### Starting design

The target was a Post-SET domain-containing protein from Bacillus, possibly one domain of a longer chain. The binder was a 73-residue minibinder. No laboratory measurements were used: the structures and all statements about binding are computational predictions.

Target sequence: MKPMNTNLKARFYPEKVPIFNNEPSTEKFEIVINDVFNKGVISKKEFTKGDLLFKFAGNIQYHQTLYTLQLKTGVYIEDPYFMGRVLHSCEPNSFVNMETQEFYALQDINIGDYVTIDYLKTEDMLFQSFQCACGSIDCKGYITGRNTKKTML

Starting binder sequence: QSALSRRLSSRLGAEIELRYINRPPRRDDSGLVAYAFSFEHNGHEQSFWVWTPDDEELAREEAIEIIAVLVSN

Here is the predicted structure of the unmutated complex.
């Protein structure tokens, strides 16, 4: 048997979910729950641009929740244990490949940084629109989904 | 591999490995059970789980249709 390089005590996923390669580890990440609007994933390690951060899994479903990402039109994957807690930034430090279910560093990530992606790269319409507070210079403000471009019909 | 995995591989052109989980960490009155699946397509592995009544055959049929959706355009 080949060990998975995953510490069995360092999982975010429930014990009954089979261990899979490159799943997130509590040695590398921490989930933050501070108040009503503060949640997220904080890195506990340094990552270099292009590094694989983690792979994820979830329930494939045809409706959105707070914890889904869109795979394709009308098809979603829900991971309330880890992936679904990653925050949005209009200038993110990470991106997700939804075909492989992998997150990669878009730029260097320091210890203590939130892991962030741009929800407008995946989501036609968010489950819950919100006023973005990412602080970036080109912040898009109120975030609803990428389908705002469909006003041109 | 199992006959189901061979059927999936033949239908989808992908190598599919079926894995199971017993139950979610918290069971409610719904009676739903999570079954875990993974498959390889174009050299990449994807994993997901399916919530069904405690019926492995139903979970397998749903997984087949899900994978078909995932690999289609």
């Amino acid at each position: 048997m080949k060990p998975m390089n995953t510490n069995l005590k360092a999982r975010f996923y429930p014990e009954k979910v089979p261990i899979f390669n490159n799943e997130p580890s509590t040695e590398k990440f921490e989930i933050v729950i501070n108040d009503v609007f503060n949640k997220g994933v904080i890195s506990k390690k340094e990552f270099t641009k292009g590094d694989l951060l983690f792979k994820f899994a979830g329930n494939i479903q045809y409706h959105q929740t707070l914890y889904t990402l869109q795979l394709k039109t009308g098809v979603y994957i829900e991971d309330p244990y880890f992936m679904g807690r990653v925050l949005h930034s209009c200038e993110p430090n990470s991106f997700v490949n939804m075909e492989t279910q992998e997150f990669y560093a878009l730029q260097d990530i320091n210890i203590g940084d939130y892991v962030t992606i741009d929800y407008l790269k995946t989501e036609d319409m968010l489950f819950q629109s919100f006023q973005c507070a990412c602080g970036s210079i080109d912040c898009k403000g109120y975030i609803t989904g990428r389908n705002t471009k469909k006003t041109m019909l | 591999q199992s006959a189901l995995s061979r059927r999936l591989s033949s239908r989808l052109g992908a190598e599919i490995e079926l894995r199971y989980i017993n139950r979610p960490p918290r069971r409610d009155d719904s009676g739903l059970v999570a079954y875990a699946f993974s498959f390889e397509h174009n050299g990449h592995e994807q994993s997901f789980w399916v919530w069904t009544p405690d019926d492995e055959e139903l979970a397998r049929e749903e997984a087949i249709e899900i994978i078909a959706v995932l690999v289609s355009n």

In the modelled complex, the binder's third strand ran along the target and supplied most of the contacts. W49 sat against target residues Y13, V17, A57, G58, N59 and Y81, and its backbone hydrogen-bonded to that of G58. Nearby, binder F48 lay against I60 and W51 against N59. The backbones of E45 and S47 hydrogen-bonded to K55 and Q101, while the Q46 side chain bonded to Q101 and to the backbone of E99, and also packed against T100 and Q101. The second helix added I66 on I60, L70 on L71, and a backbone hydrogen bond from V69 to K72. I21 and A36 both rested on P18. This design was the first template.

### Trial 1: L70->S

The swap was made in helix 2, where the template's L70 packed against L71 of the target. It replaced a medium-sized nonpolar side chain with a small polar one.

The mutant was inferior by the score, and the template was kept. The model did not place S70 reliably, so no new contacts could be read. Serine probably offered too little nonpolar surface to cover L71.

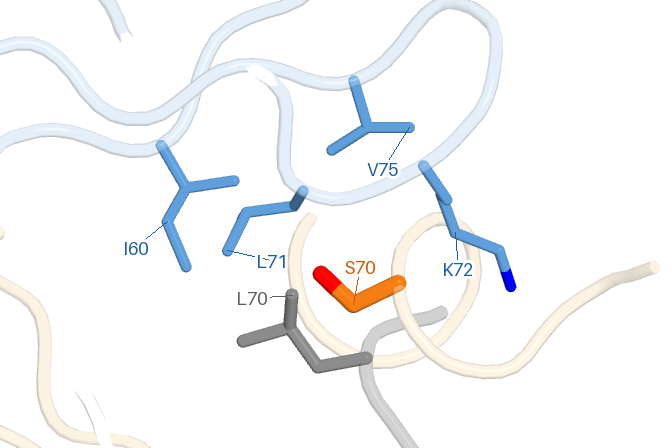
Close-up of L70->S with target residues I60, L71, K72 and V75; the old side chain is gray, the new one orange and the target blue. Here and below, any dashes link polar atoms that lie close in one sampled model; the text goes by what most predictions agree on, which may be fewer bonds.

### Trial 2: F48->Y with I66->Y

Both swaps fell on residues that met I60 of the target, F48 from strand 3 and I66 from helix 2. Each brought in a tyrosine, an aromatic residue with a polar hydroxyl.

Predicted affinity decreased, and the template stayed in place. Neither tyrosine had a dependable modelled position. Two added hydroxyls may have suited nonpolar I60 poorly, but the pair could not show which swap mattered more.

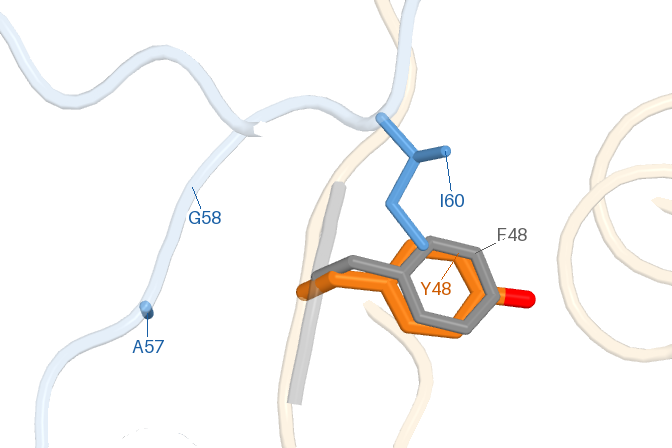
Close-up of F48->Y with target residues A57, G58 and I60.

### Trial 3: W49->D with W51->E

Here two strand 3 tryptophans became acidic residues. In the template, W49 covered Y13, V17, A57, G58, N59 and Y81 of the target, and W51 packed on N59.

The modelled interface deteriorated greatly, and the template was unchanged. The model gave no trustworthy placement for D49 or E51. The likely cause was the loss of broad aromatic surface in exchange for small, charged groups, though the two losses could not be separated.

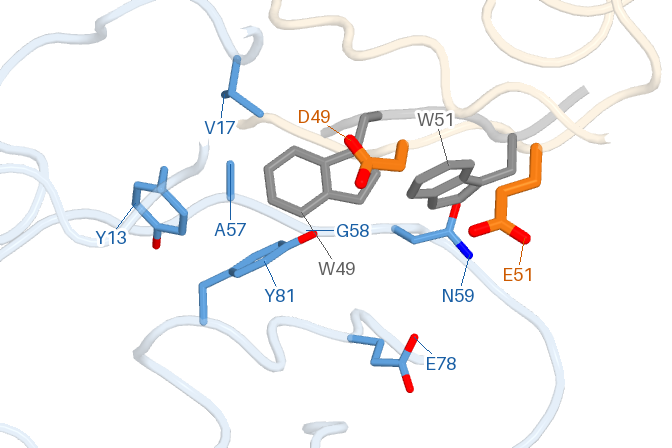
Close-up of W49->D and W51->E, laid onto the earlier design's pose, with target residues Y13, V17, A57, G58, N59, E78 and Y81.

### Trial 4: W51->K

This mutant changed W51 alone, leaving W49 intact. W51 packed on N59, a polar target residue, and the swap put a long, positively charged side chain there.

The mutant was more likely to bind, by the model, and became the new template. K51 still packed on N59 and gained a backbone hydrogen bond to it, while the backbone of W49 gained one to that of I60. A flexible, water-friendly lysine probably suited polar N59 better than a bulky aromatic ring.

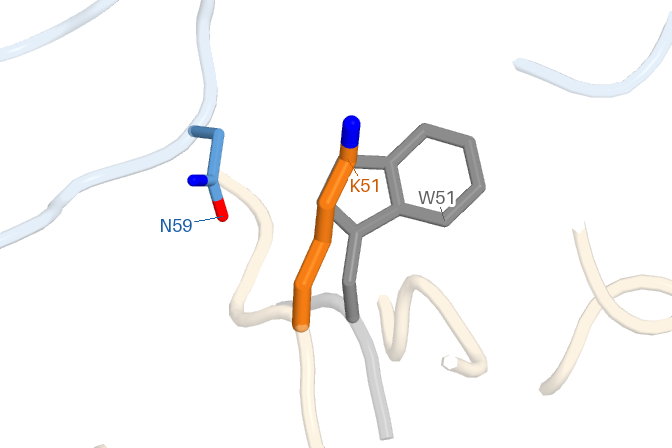
Close-up of W51->K with target residue N59.

### Trial 5: L70->W

L70 was swapped again, this time for the largest aromatic side chain. In the template, which now carried K51, L70 packed on L71 and its backbone hydrogen-bonded to K72.

By the score, the mutant was far inferior, so the template remained. No reliable pose emerged for W70. Tryptophan was probably too large for the space leucine had filled.

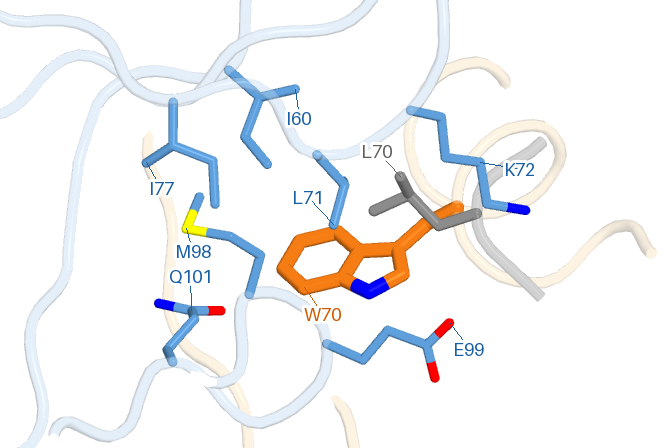
Close-up of L70->W with target residues I60, L71, K72, I77, M98, E99 and Q101.

### Trial 6: A36->I with F48->E

A36, in strand 2, touched P18 of the target, and F48 packed on I60. The swaps enlarged the first side chain and made the second acidic.

Predicted affinity decreased sharply, and the template was retained. Neither new residue was positioned with confidence. A negative charge beside nonpolar I60 was a plausible cause, but the effect of I36 was not isolated.

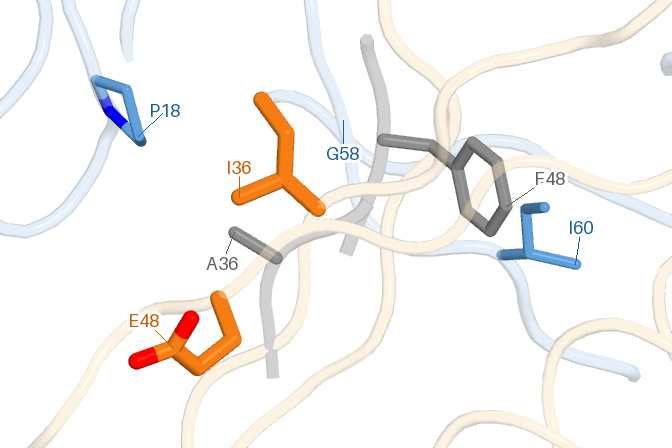
Close-up of A36->I and F48->E with target residues P18, G58 and I60.

### Trial 7: F48->R

This time F48 was the only residue changed. Its aromatic ring on I60 gave way to a long side chain with a positive charge.

The mutant was much less likely to bind, by the model, and was not carried forward. R48 had no clear modelled placement. The charge was probably poorly matched to I60, which could offer it only nonpolar contact.

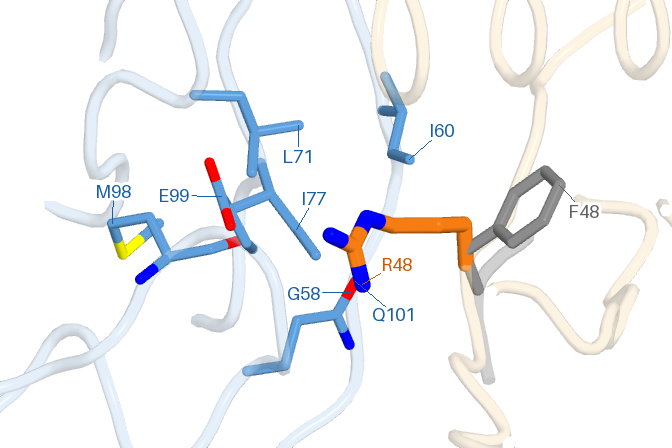
Close-up of F48->R, laid onto the earlier design's pose, with target residues G58, I60, L71, I77, M98, E99 and Q101.

### Trial 8: I21->L with W49->Q

I21, in a loop, packed on P18. W49 lay against V17, A57, G58 and N59 in this template, with backbone hydrogen bonds to G58 and I60. The first swap kept a nonpolar side chain of the same size, and the second replaced an aromatic residue with a polar one.

The modelled interface deteriorated greatly, leaving the template as it was. The contacts of L21 and Q49 could not be assigned. Glutamine probably could not replace tryptophan's broad nonpolar surface, although the share due to I21->L stayed unknown.

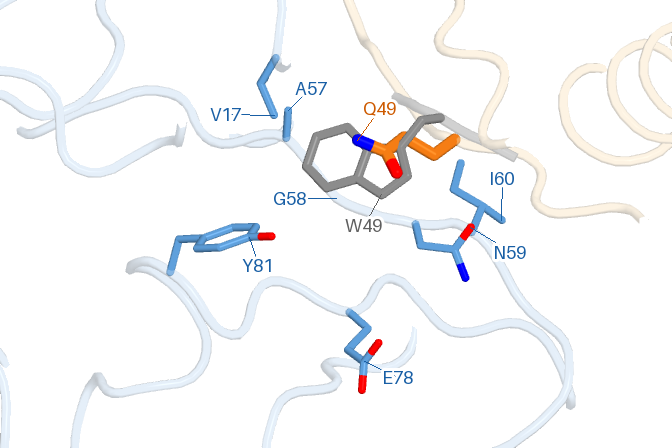
Close-up of W49->Q, laid onto the earlier design's pose, with target residues V17, A57, G58, N59, I60, E78 and Y81.

### Trial 9: V50->A

V50 sat between W49 and K51 in strand 3 and made only slight contact with N59 of the target. The swap trimmed it to a smaller nonpolar side chain.

By the score, the mutant was far inferior, and V50 was kept. A50 was not placed with any certainty. So slight a contact did not explain so large a drop.

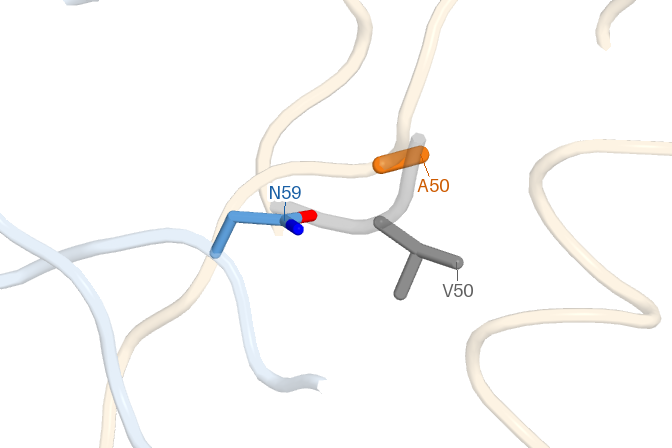
Close-up of V50->A with target residue N59.

### Trial 10: F48->Y

The tyrosine swap at position 48 was now tested without a change at I66. F48 still packed on I60, and the mutant kept the aromatic ring while adding a hydroxyl.

Predicted affinity decreased sharply, and the template did not change. The pose of Y48 was again unreliable. As the ring itself was preserved, the added polar group was the likely problem.

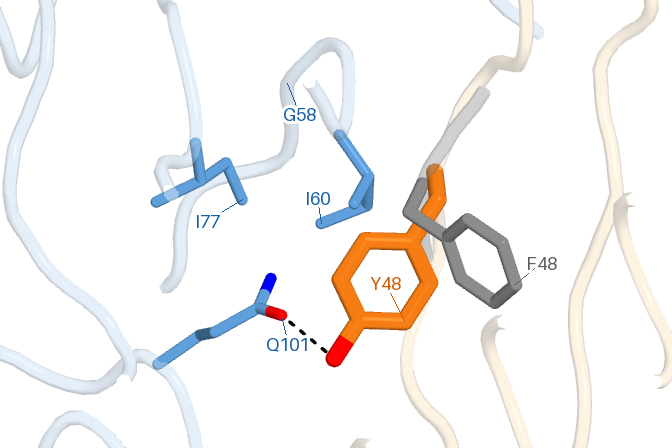
Close-up of F48->Y with target residues G58, I60, I77 and Q101.

### Trial 11: F48->V

Valine kept position 48 nonpolar but removed the aromatic ring that had rested on I60.

The mutant was much less likely to bind, by the model, and F48 stayed in the template. V48 could not be positioned confidently. Its smaller side chain probably left I60 less well covered.

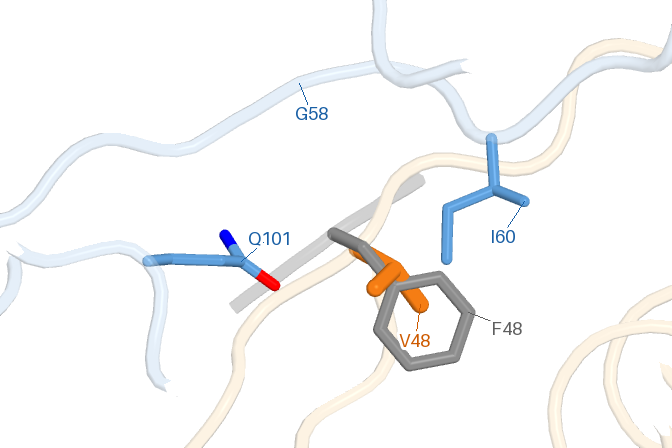
Close-up of F48->V with target residues G58, I60 and Q101.

### Trial 12: E45->D with S47->R

E45 and S47 both lay in strand 3. The backbone of E45 hydrogen-bonded to K55 of the target, while S47 packed on F20 and made a backbone hydrogen bond to Q101. One swap shortened an acidic side chain, and the other replaced a small residue with a large, charged one.

The modelled interface deteriorated greatly, so neither swap was kept. D45 and R47 both lacked a settled pose. Arginine may have been too bulky beside F20, but the pair did not isolate its effect.

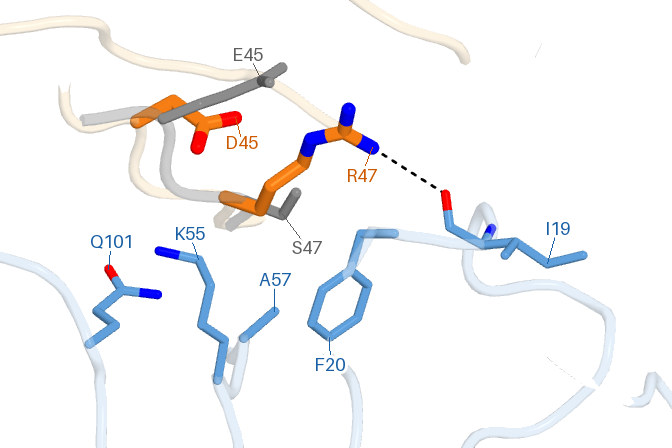
Close-up of S47->R and E45->D with target residues I19, F20, K55, A57 and Q101.

### Trial 13: L12->A with T52->V

Neither L12, in helix 1, nor T52, in strand 3, had a steady contact with the target. The swaps made the first side chain smaller and the second nonpolar.

The mutant was superior by the score, and both swaps entered the template. A12 and V52 still made no steady target contact, but the unchanged I66 now packed on Y62. The contacts did not show how the swaps produced the gain, or which one mattered.

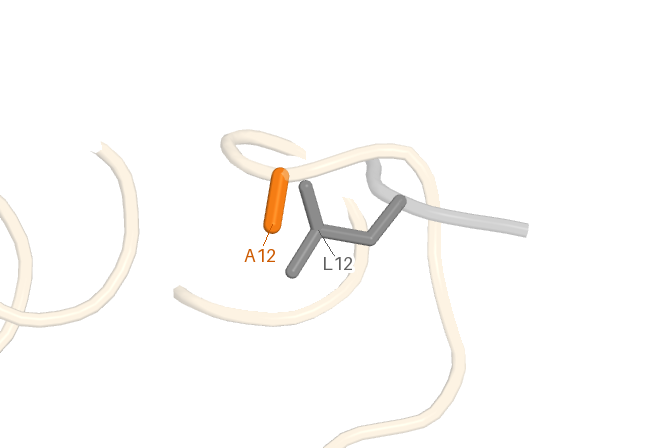
Close-up of L12->A, with no target residue near enough to be drawn.

### Trial 14: E65->A with I67->Y

These helix 2 residues lay at the margin of the interface, E65 just reaching Y62 and I67 just reaching I60. The swaps removed a negative charge and introduced a larger, aromatic side chain.

Predicted affinity decreased sharply, and the template was kept. Neither A65 nor Y67 received a confident placement. Such minor contacts left the size of the loss unexplained.

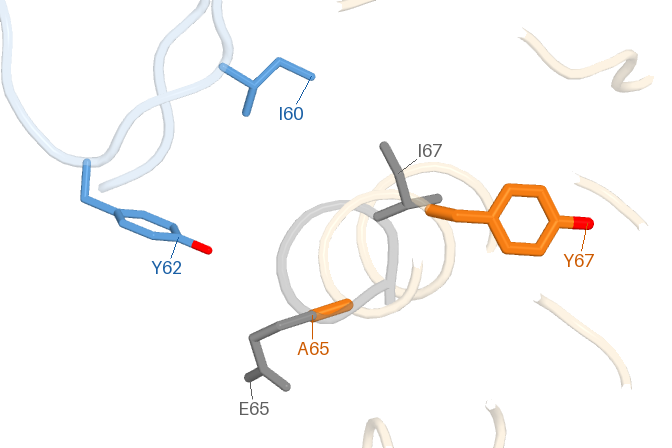
Close-up of E65->A and I67->Y with target residues I60 and Y62.

### Trial 15: A14->R with V69->L

A14, in a loop, had no steady target contact. V69, in helix 2, hydrogen-bonded to K72 through its backbone. The swaps placed a positive charge at 14 and a slightly longer nonpolar side chain at 69.

The mutant was more likely to bind, by the model, and replaced the template with both swaps included. L69 kept the bond to K72 and now packed on V75, while R14 remained without a steady contact. Leucine's extra length probably helped it cover V75, although the contribution of R14 was not separated.

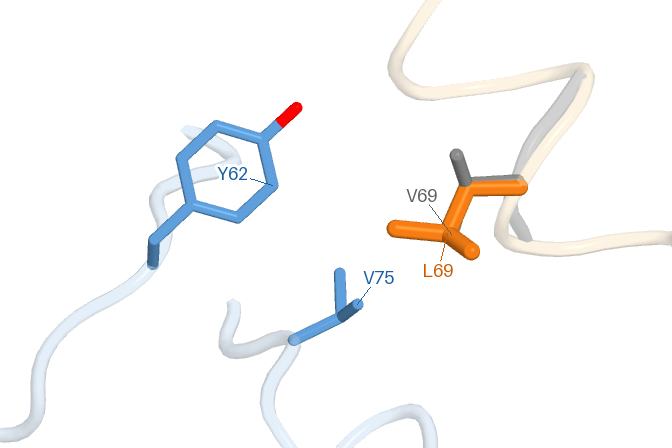
Close-up of V69->L with target residues Y62 and V75.

### Trial 16: Q46->N

Q46, in strand 3, hydrogen-bonded through its side chain to Q101 and to the backbone of E99, and it packed on T100 and Q101. Asparagine carried the same polar amide on a shorter side chain.

The modelled interface improved, and N46 joined the template. The mutant kept the bond to the E99 backbone and the packing on T100 and Q101. Its bond to Q101 was replaced by one to K55. The shorter amide probably fitted this polar site better.

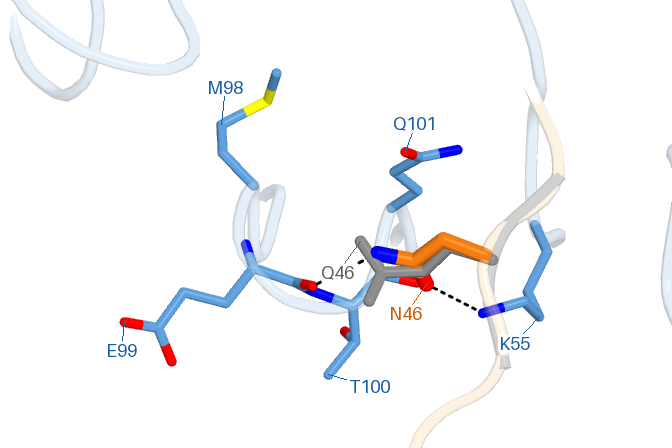
Close-up of Q46->N with target residues K55, M98, E99, T100 and Q101.

### Best design

The last template was the best design overall, far superior to the starting design by the score. It carried W51->K, L12->A, T52->V, A14->R, V69->L and Q46->N, and its interface was predicted with confidence. W49 remained its broadest contact, and L69 reached Y62 as well as V75.

Best binder sequence: QSALSRRLSSRAGREIELRYINRPPRRDDSGLVAYAFSFEHNGHENSFWVKVPDDEELAREEAIEIIALLVSN

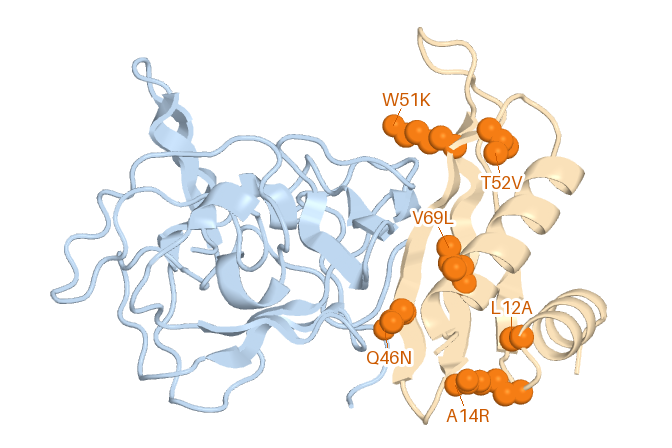
The whole complex, with the target pale blue, the binder pale orange and the side chains that differ from the start shown as orange spheres.

### What this target wants from a binder

The predictions favored a strand laid along target residues K55 to I60 and E99 to Q101, with a helix covering Y62, L71, K72 and V75.

Position 48 gave the clearest lesson. It needed phenylalanine against I60, since tyrosine, arginine and valine each failed alone, and glutamate failed in a pair. Both a nonpolar surface and a full-sized ring appeared to matter. Position 70 favored leucine on L71, because serine and tryptophan both lowered the prediction. Polar or oversized replacements there were best avoided.

Tryptophan at 49 had the widest contacts, and both polar replacements coincided with large losses. Each was tested alongside another swap, so its importance was likely rather than isolated. At 51, lysine was favored over tryptophan beside polar N59. At 46, a short amide was favored, bonding to K55 and the E99 backbone. Valine at 50 was worth keeping despite its slight contact.

Other lessons were less certain. Leucine at 69 suited the patch around Y62 and V75, but it arrived together with R14. Isoleucine at 66, and the original residues at 45 and 47, were safer to keep, though their replacements were tried only in pairs. The gain from A12 and V52 suggested that positions away from the target also deserved attention, even where contacts could not say why.